The target is a putative nuclease with a TOPRIM domain from Armatimonas, possibly just one domain of it.

Target sequence: MNATQTRRFQDLHLRHVQGEVLSADDFAFYQTTLAELDAQELSEVRAHQGGVELRIQELEAELSRLQERGSQLREQLSQLRQAPQVHTA

Starting minibinder: MDVIELEREMVKEAKKAGVMSDEDVKRYASLDPGAVRRMRRLFRIALAPGDSEEMKKDIEKEKDPEVKEYKKKMLVGFILLMEKLIKEAQ

Predicted starting complex, target first:
Amino acid sequence: MNATQTRRFQDLHLRHVQGEVLSADDFAFYQTTLAELDAQELSEVRAHQGGVELRIQELEAELSRLQERGSQLREQLSQLRQAPQVHTA
Amino acid sequence: MDVIELEREMVKEAKKAGVMSDEDVKRYASLDPGAVRRMRRLFRIALAPGDSEEMKKDIEKEKDPEVKEYKKKMLVGFILLMEKLIKEAQ
Repeated sequence: MNATQTRRFQDLHLRHVQGEVLSADDFAFYQTTLAELDAQELSEVRAHQGGVELRIQELEAELSRLQERGSQLREQLSQLRQAPQVHTA
Repeated sequence: MDVIELEREMVKEAKKAGVMSDEDVKRYASLDPGAVRRMRRLFRIALAPGDSEEMKKDIEKEKDPEVKEYKKKMLVGFILLMEKLIKEAQ
């Protein structure tokens, strides 16, 4: 993808995540660009298939720590929503 | 809901929670195409049947610190979106 196409995509990406409804032409370009990126992802996944099983076991150990941290974050968010004074109306 | 709609809804929830500023959204949308591709991998995992452990695995393997932080912010947005949708379905 050349520099002009990248700039157009980034503009459309920003407008989309901000909630703007893209025109049919802009949306078609946006979808085509995303499909090209997804195709590159599939090519990389196939190239990295070896050794995945052992790597998964290592990540499972890290997952326990992240799950515990995720639970702590959800509790902290719940406590902040119940805090007596944190925000302006 | 597809990946394109999911991303927009997650950003919306992350902004409401104060996890992403307007400046964060602009920077996120400016990420290079390779980073966008890796973010979309996370979003496909989020929509797939299964557990949240696959999302955490994708975040852990991310080597770009900036992209990794956006993946964490999107995980927060996803959790909040799911809580909202579950509550509205009741």

All structures and outcomes here come from computed predictions, not from measurement.

## Round 1: Position 7

The mutation is E7K, and its predicted effect is a looser hold on the target. Binder Glu7 hydrogen-bonds to target His13 and rests against His13 and Val17. The variant cannot be placed reliably, perhaps because lysine reverses the charge and cannot accept a hydrogen bond.

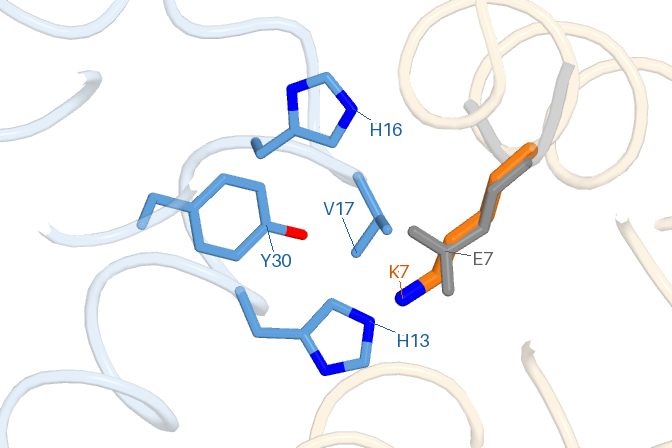
E7K in the earlier pose, with the old side chain gray, the new one orange, and target His13, His16, Val17 and Tyr30 blue. These views use one predicted model apiece and draw its polar contacts as dashes; the description keeps to bonds found in a majority of the models.

## Round 2: Positions 29, 31 and 40

A29V+L31V+R40K leaves the predicted hold looser than in the best design so far. Originally, binder Ala29 sits against target His13 and Leu14, Leu31 makes a backbone hydrogen bond to target Gln10, and Arg40 pairs with target Asp38. Valine may crowd position 29, but no clear pose emerges and the mutations' effects cannot be separated.

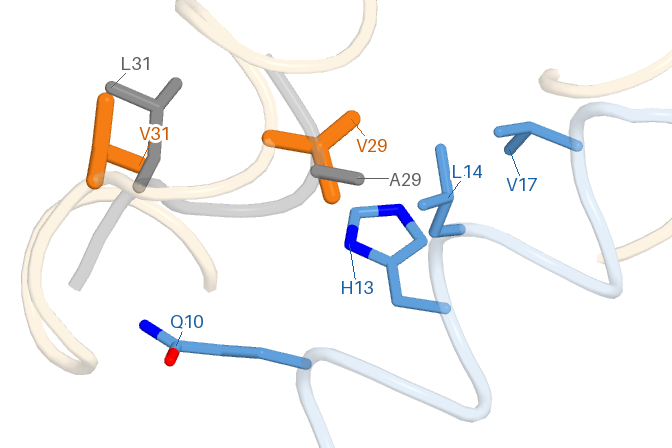
A29V and L31V in the earlier pose, beside target Gln10, His13 and Leu14.

## Round 3: Positions 7, 41 and 83

With E7A+R41Q+E83L, predicted engagement wanes and the pose becomes uncertain. Alanine cannot supply Glu7's hydrogen bond to target His13, and glutamine lacks the charge for Arg41's salt bridge to target Glu41. Either loss could matter, while binder Glu83 has no lasting contact to lose.

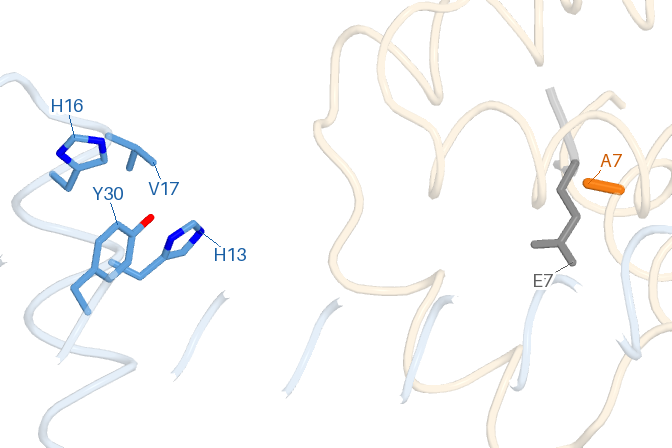
E7A beside target His13, His16, Val17 and Tyr30.

## Round 4: Positions 30 and 41

The change is S30P+R41F, and the computed hold is looser, with no dependable pose. Proline may distort the end of binder helix 2, where Ser30 makes a backbone hydrogen bond to target Gln10. Phenylalanine also gives up the charge pairing with target Glu41.

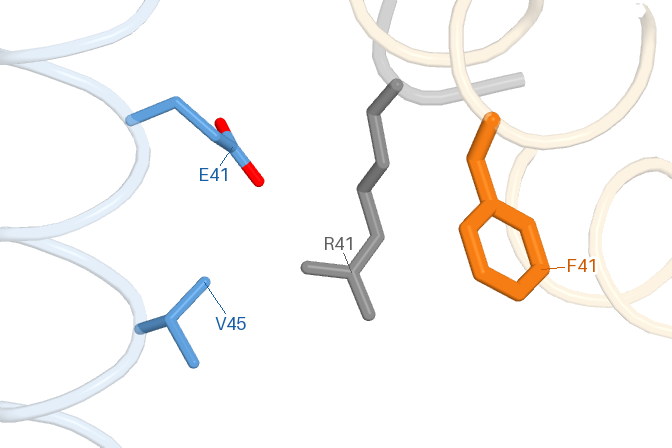
R41F in the earlier pose, near target Glu41 and Val45.

## Round 5: Positions 36, 37 and 40

V36I+R37L+R40L is predicted to loosen the hold. In binder helix 3, Val36 touches target Phe9 and Leu37, Arg37 pairs with target Glu41 and Glu44, and Arg40 with target Asp38. The variant's placement is uncertain, but uncharged leucines probably suit this acidic surface poorly.

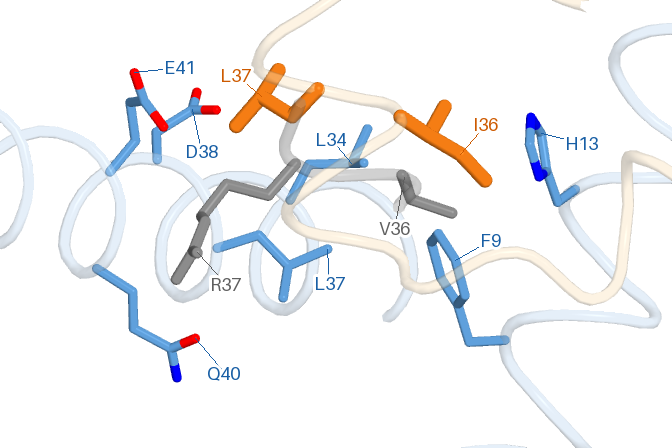
V36I and R37L in the earlier pose, with target Phe9, Leu37, Gln40 and Glu41.

## Round 6: Positions 31, 44 and 56

Modelled engagement by the L31F+R44V+K56E variant stays about the same. Binder Phe31 keeps the backbone bond to target Gln10. Val44 trades a salt bridge with target Asp38 for nonpolar contact with target Leu42 and Val45, while Glu56 gains a salt bridge to target Arg69.

The pose shifts, separating binder Val11 from target Val17 and binder Val36 from target Leu37. Gains and losses may cancel, and the mutations are not kept.

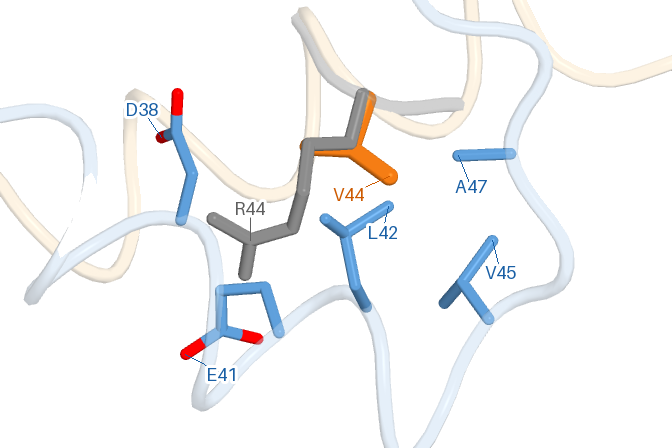
R44V near target Asp38, Leu42 and Val45, with the old binder overlaid on the new pose.

## Round 7: Positions 4 and 29

For I4V+A29N, the expected effect is a looser hold. Binder Ile4 lies against target His16, Phe27 and Leu34, a patch that the smaller valine may fill less well. Asparagine adds polar bulk where Ala29 meets target Leu14. Without a trustworthy pose, either explanation remains open.

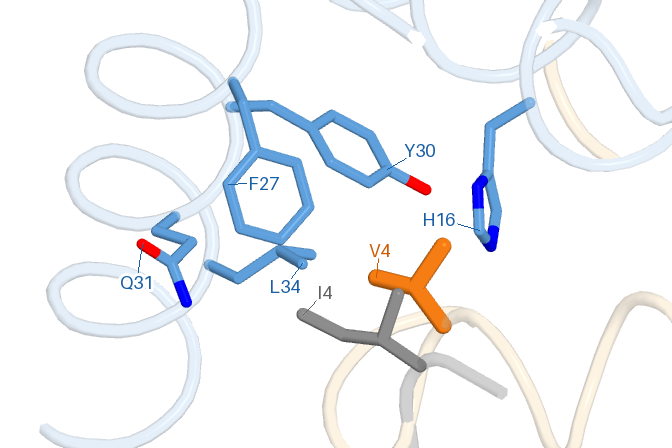
I4V in the earlier pose, facing target His16, Phe27 and Leu34.

## Round 8: Position 40

R40K alone leaves the predicted hold looser and the pose unresolved. Binder Arg40 lies along target Leu34 and forms a salt bridge with Asp38. Lysine keeps the charge, so arginine's reach or its flat, hydrogen-bonding guanidinium group seems to matter. This mutation could also account for round 2.

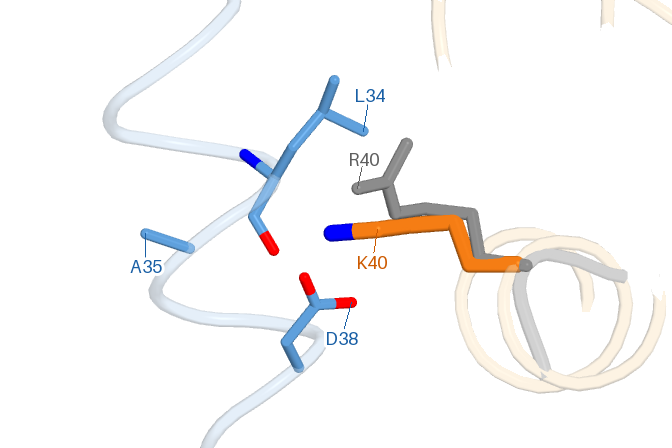
R40K in the earlier pose, beside target Leu34, Ala35 and Asp38.

## Round 9: Positions 29, 40 and 80

Computed engagement weakens with A29F+R40N+L80Y, and no convincing pose appears. Phenylalanine may be too large against target His13 and Leu14, and asparagine cannot replace the salt bridge to target Asp38. Binder Leu80 has no consistent target contact beforehand.

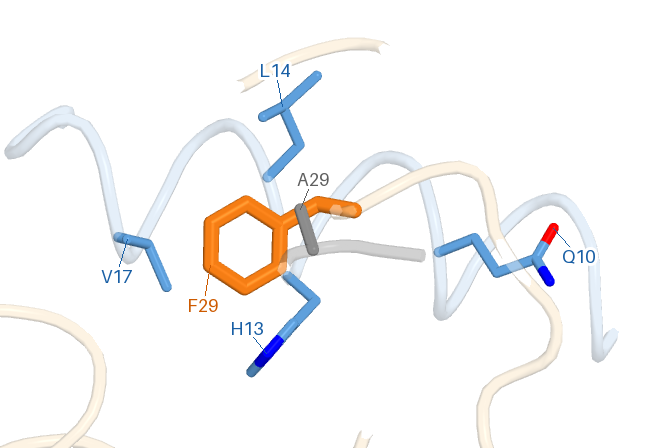
A29F beside target Gln10, His13, Leu14 and Val17.

## Round 10: Positions 8 and 41

The change is R8Q+R41D, and the predicted hold slackens. Binder Arg8 leans on target His16, and Arg41 pairs with target Glu41. Aspartate would plausibly repel that glutamate, although the variant's placement is too uncertain to show it.

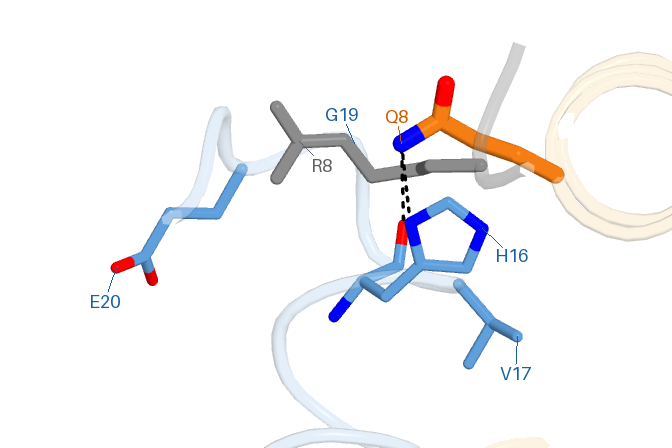
R8Q near target His16, Val17, Gly19 and Glu20.

## Round 11: Positions 4 and 24

I4M+D24E leaves the predicted hold far tighter than in the best design so far, until now the starting sequence. In a shifted pose, binder Met4 keeps the backbone hydrogen bond to target His16 and the contacts with His16, Phe27 and Leu34, and also reaches target Tyr30 and Gln31.

The longer, flexible methionine probably fills this patch better, while neither residue at binder position 24 steadily touches the target. Neither mutation is tested alone, and both are carried forward.

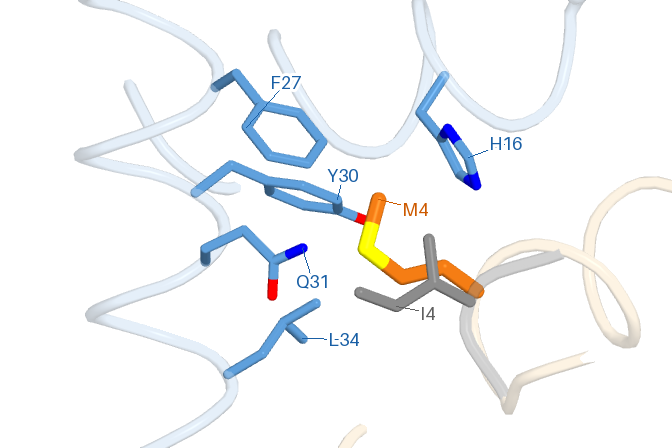
I4M among target His16, Phe27, Tyr30, Gln31 and Leu34, with the old binder overlaid on the new pose.

## Round 12: Position 74

Predicted engagement intensifies with M74F, which is kept. The pose shifts again, but neither residue at this site in binder helix 5 makes lasting target contact, so the contacts do not explain the gain. Altered packing within the binder is one possibility.

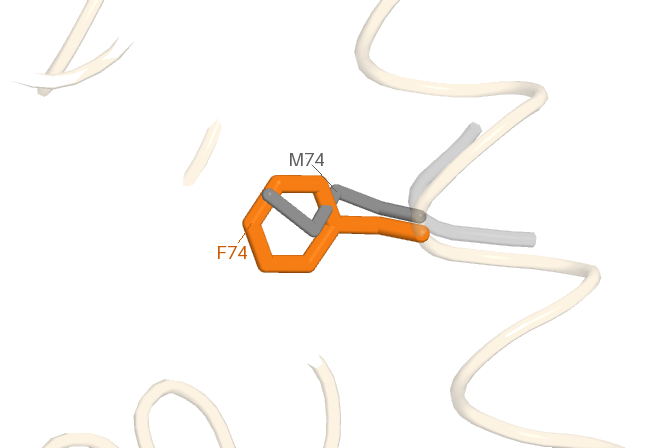
M74F, with no target residue near enough to draw.

## Round 13: Positions 7 and 44

For E7M+R44K, the computed effect is a far looser hold, with no reliable pose. Methionine is a poor substitute for Glu7's hydrogen bond to target His13, and lysine may pair with target Asp38 less well than Arg44. Since round 6 absorbs the loss of Arg44, position 7 is the likelier cause, though the backgrounds differ.

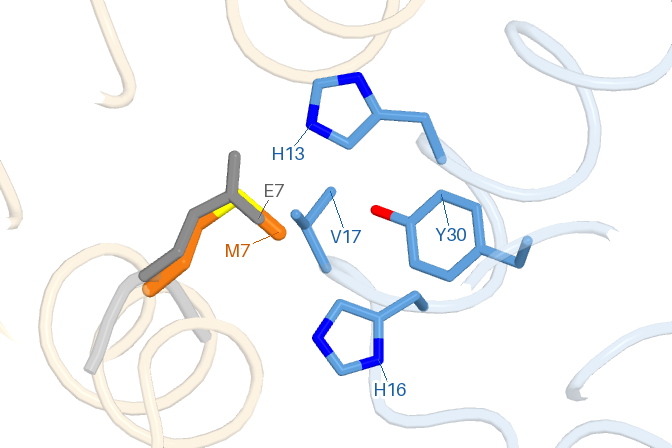
E7M in the earlier pose, near target His13, His16, Val17 and Tyr30.

## Round 14: Positions 29 and 37

A29N+R37E leaves the modelled hold much looser and the binder's placement in doubt. Glutamate turns Arg37's attraction to target Glu41 and Glu44 into likely repulsion. Asparagine may also fit poorly against target His13 and Leu14, as suspected in round 7.

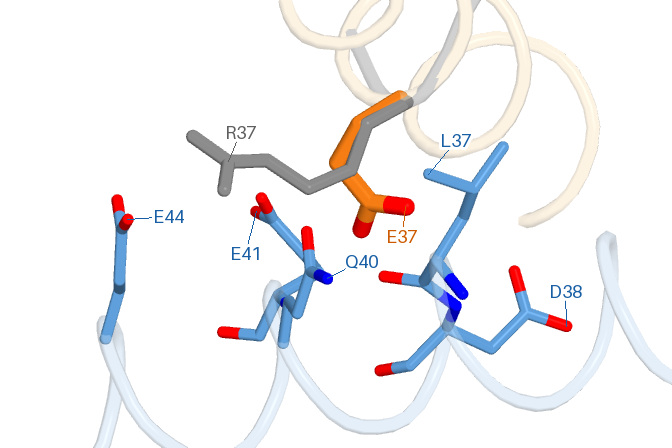
R37E in the earlier pose, facing target Leu37, Gln40, Glu41 and Glu44.

## Round 15: Positions 30, 33 and 79

With S30A+P33L+I79P, predicted engagement strengthens, and all three mutations are kept. Binder Ala30 retains the backbone bond to target Gln10. Where Pro33 touches target Met1 and Thr6, Leu33 meets Met1 and Phe9, plausibly a better nonpolar match. Binder Ala29 gains a backbone hydrogen bond to target His13, and position 79 has no steady contact before or after. The credit belongs to the set.

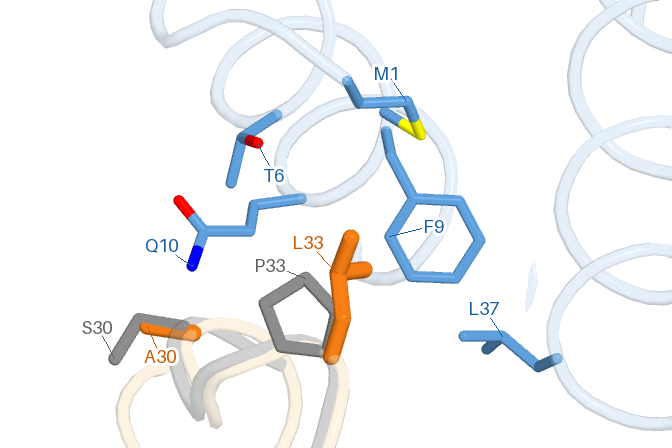
P33L and S30A with target Met1, Thr6, Phe9 and Gln10.

## Round 16: Position 8

The mutation is R8T, and the predicted hold is about the same. Binder Arg8 rests on target His16 and Val17, whereas threonine hydrogen-bonds to His16. The exchange appears roughly even, and Arg8 stays.

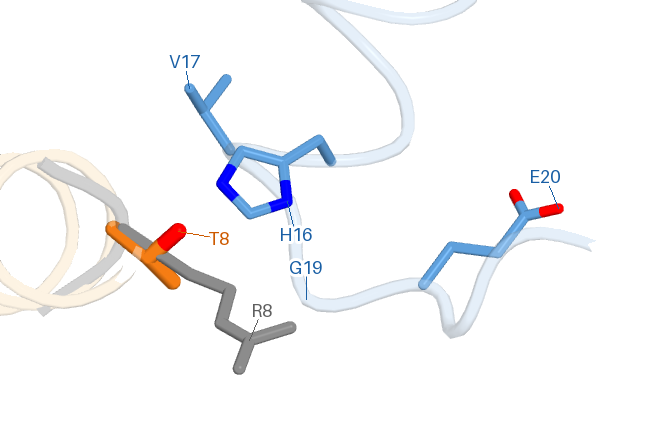
R8T near target His16, Val17, Gly19 and Glu20.

## What the predictions favor

The best design overall carries I4M+D24E+S30A+P33L+M74F+I79P. It has a confidently modelled interface and is predicted to hold the target far better than the starting design.

Final sequence: MDVMELEREMVKEAKKAGVMSDEEVKRYAALDLGAVRRMRRLFRIALAPGDSEEMKKDIEKEKDPEVKEYKKKFLVGFPLLMEKLIKEAQ

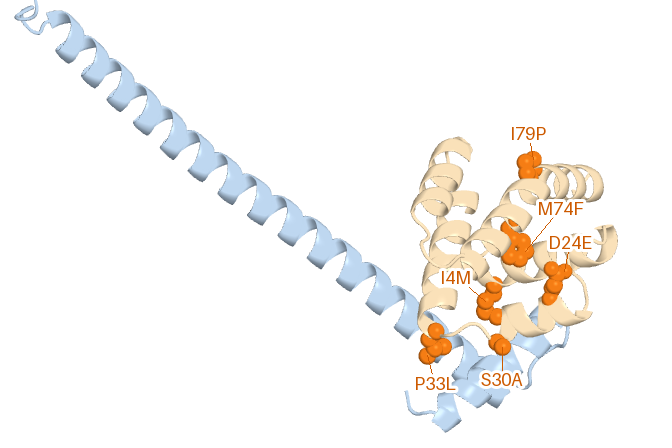
The whole final complex, with the target pale blue, the binder pale orange and the mutated side chains as orange spheres.

On binder helix 1, the predictions favor a long, flexible nonpolar residue at position 4, as methionine supplies against target Phe27, Tyr30 and Leu34. They also favor glutamate at 7 for target His13, since every variant replacing it fares worse. Position 8 accepts arginine or threonine, and Val11 covers target Val17.

Further along, small Ala29 suits target His13 and Leu14, although larger residues are tried only in combinations. Binder positions 30 and 31 reach target Gln10 through backbone bonds and allow some side-chain variation, with proline at 30 suspect. Nonpolar Leu33 and Val36 cover target Phe9, and binder Phe74 helps without steady target contact.

Target Asp38, Glu41 and Glu44 call for arginines at binder positions 37, 40 and 41, with Arg44 apparently more negotiable. The evidence is cleanest at 40, where even lysine weakens the predicted hold. Avoid neutral or acidic replacements for those three arginines, and a positive charge at position 7.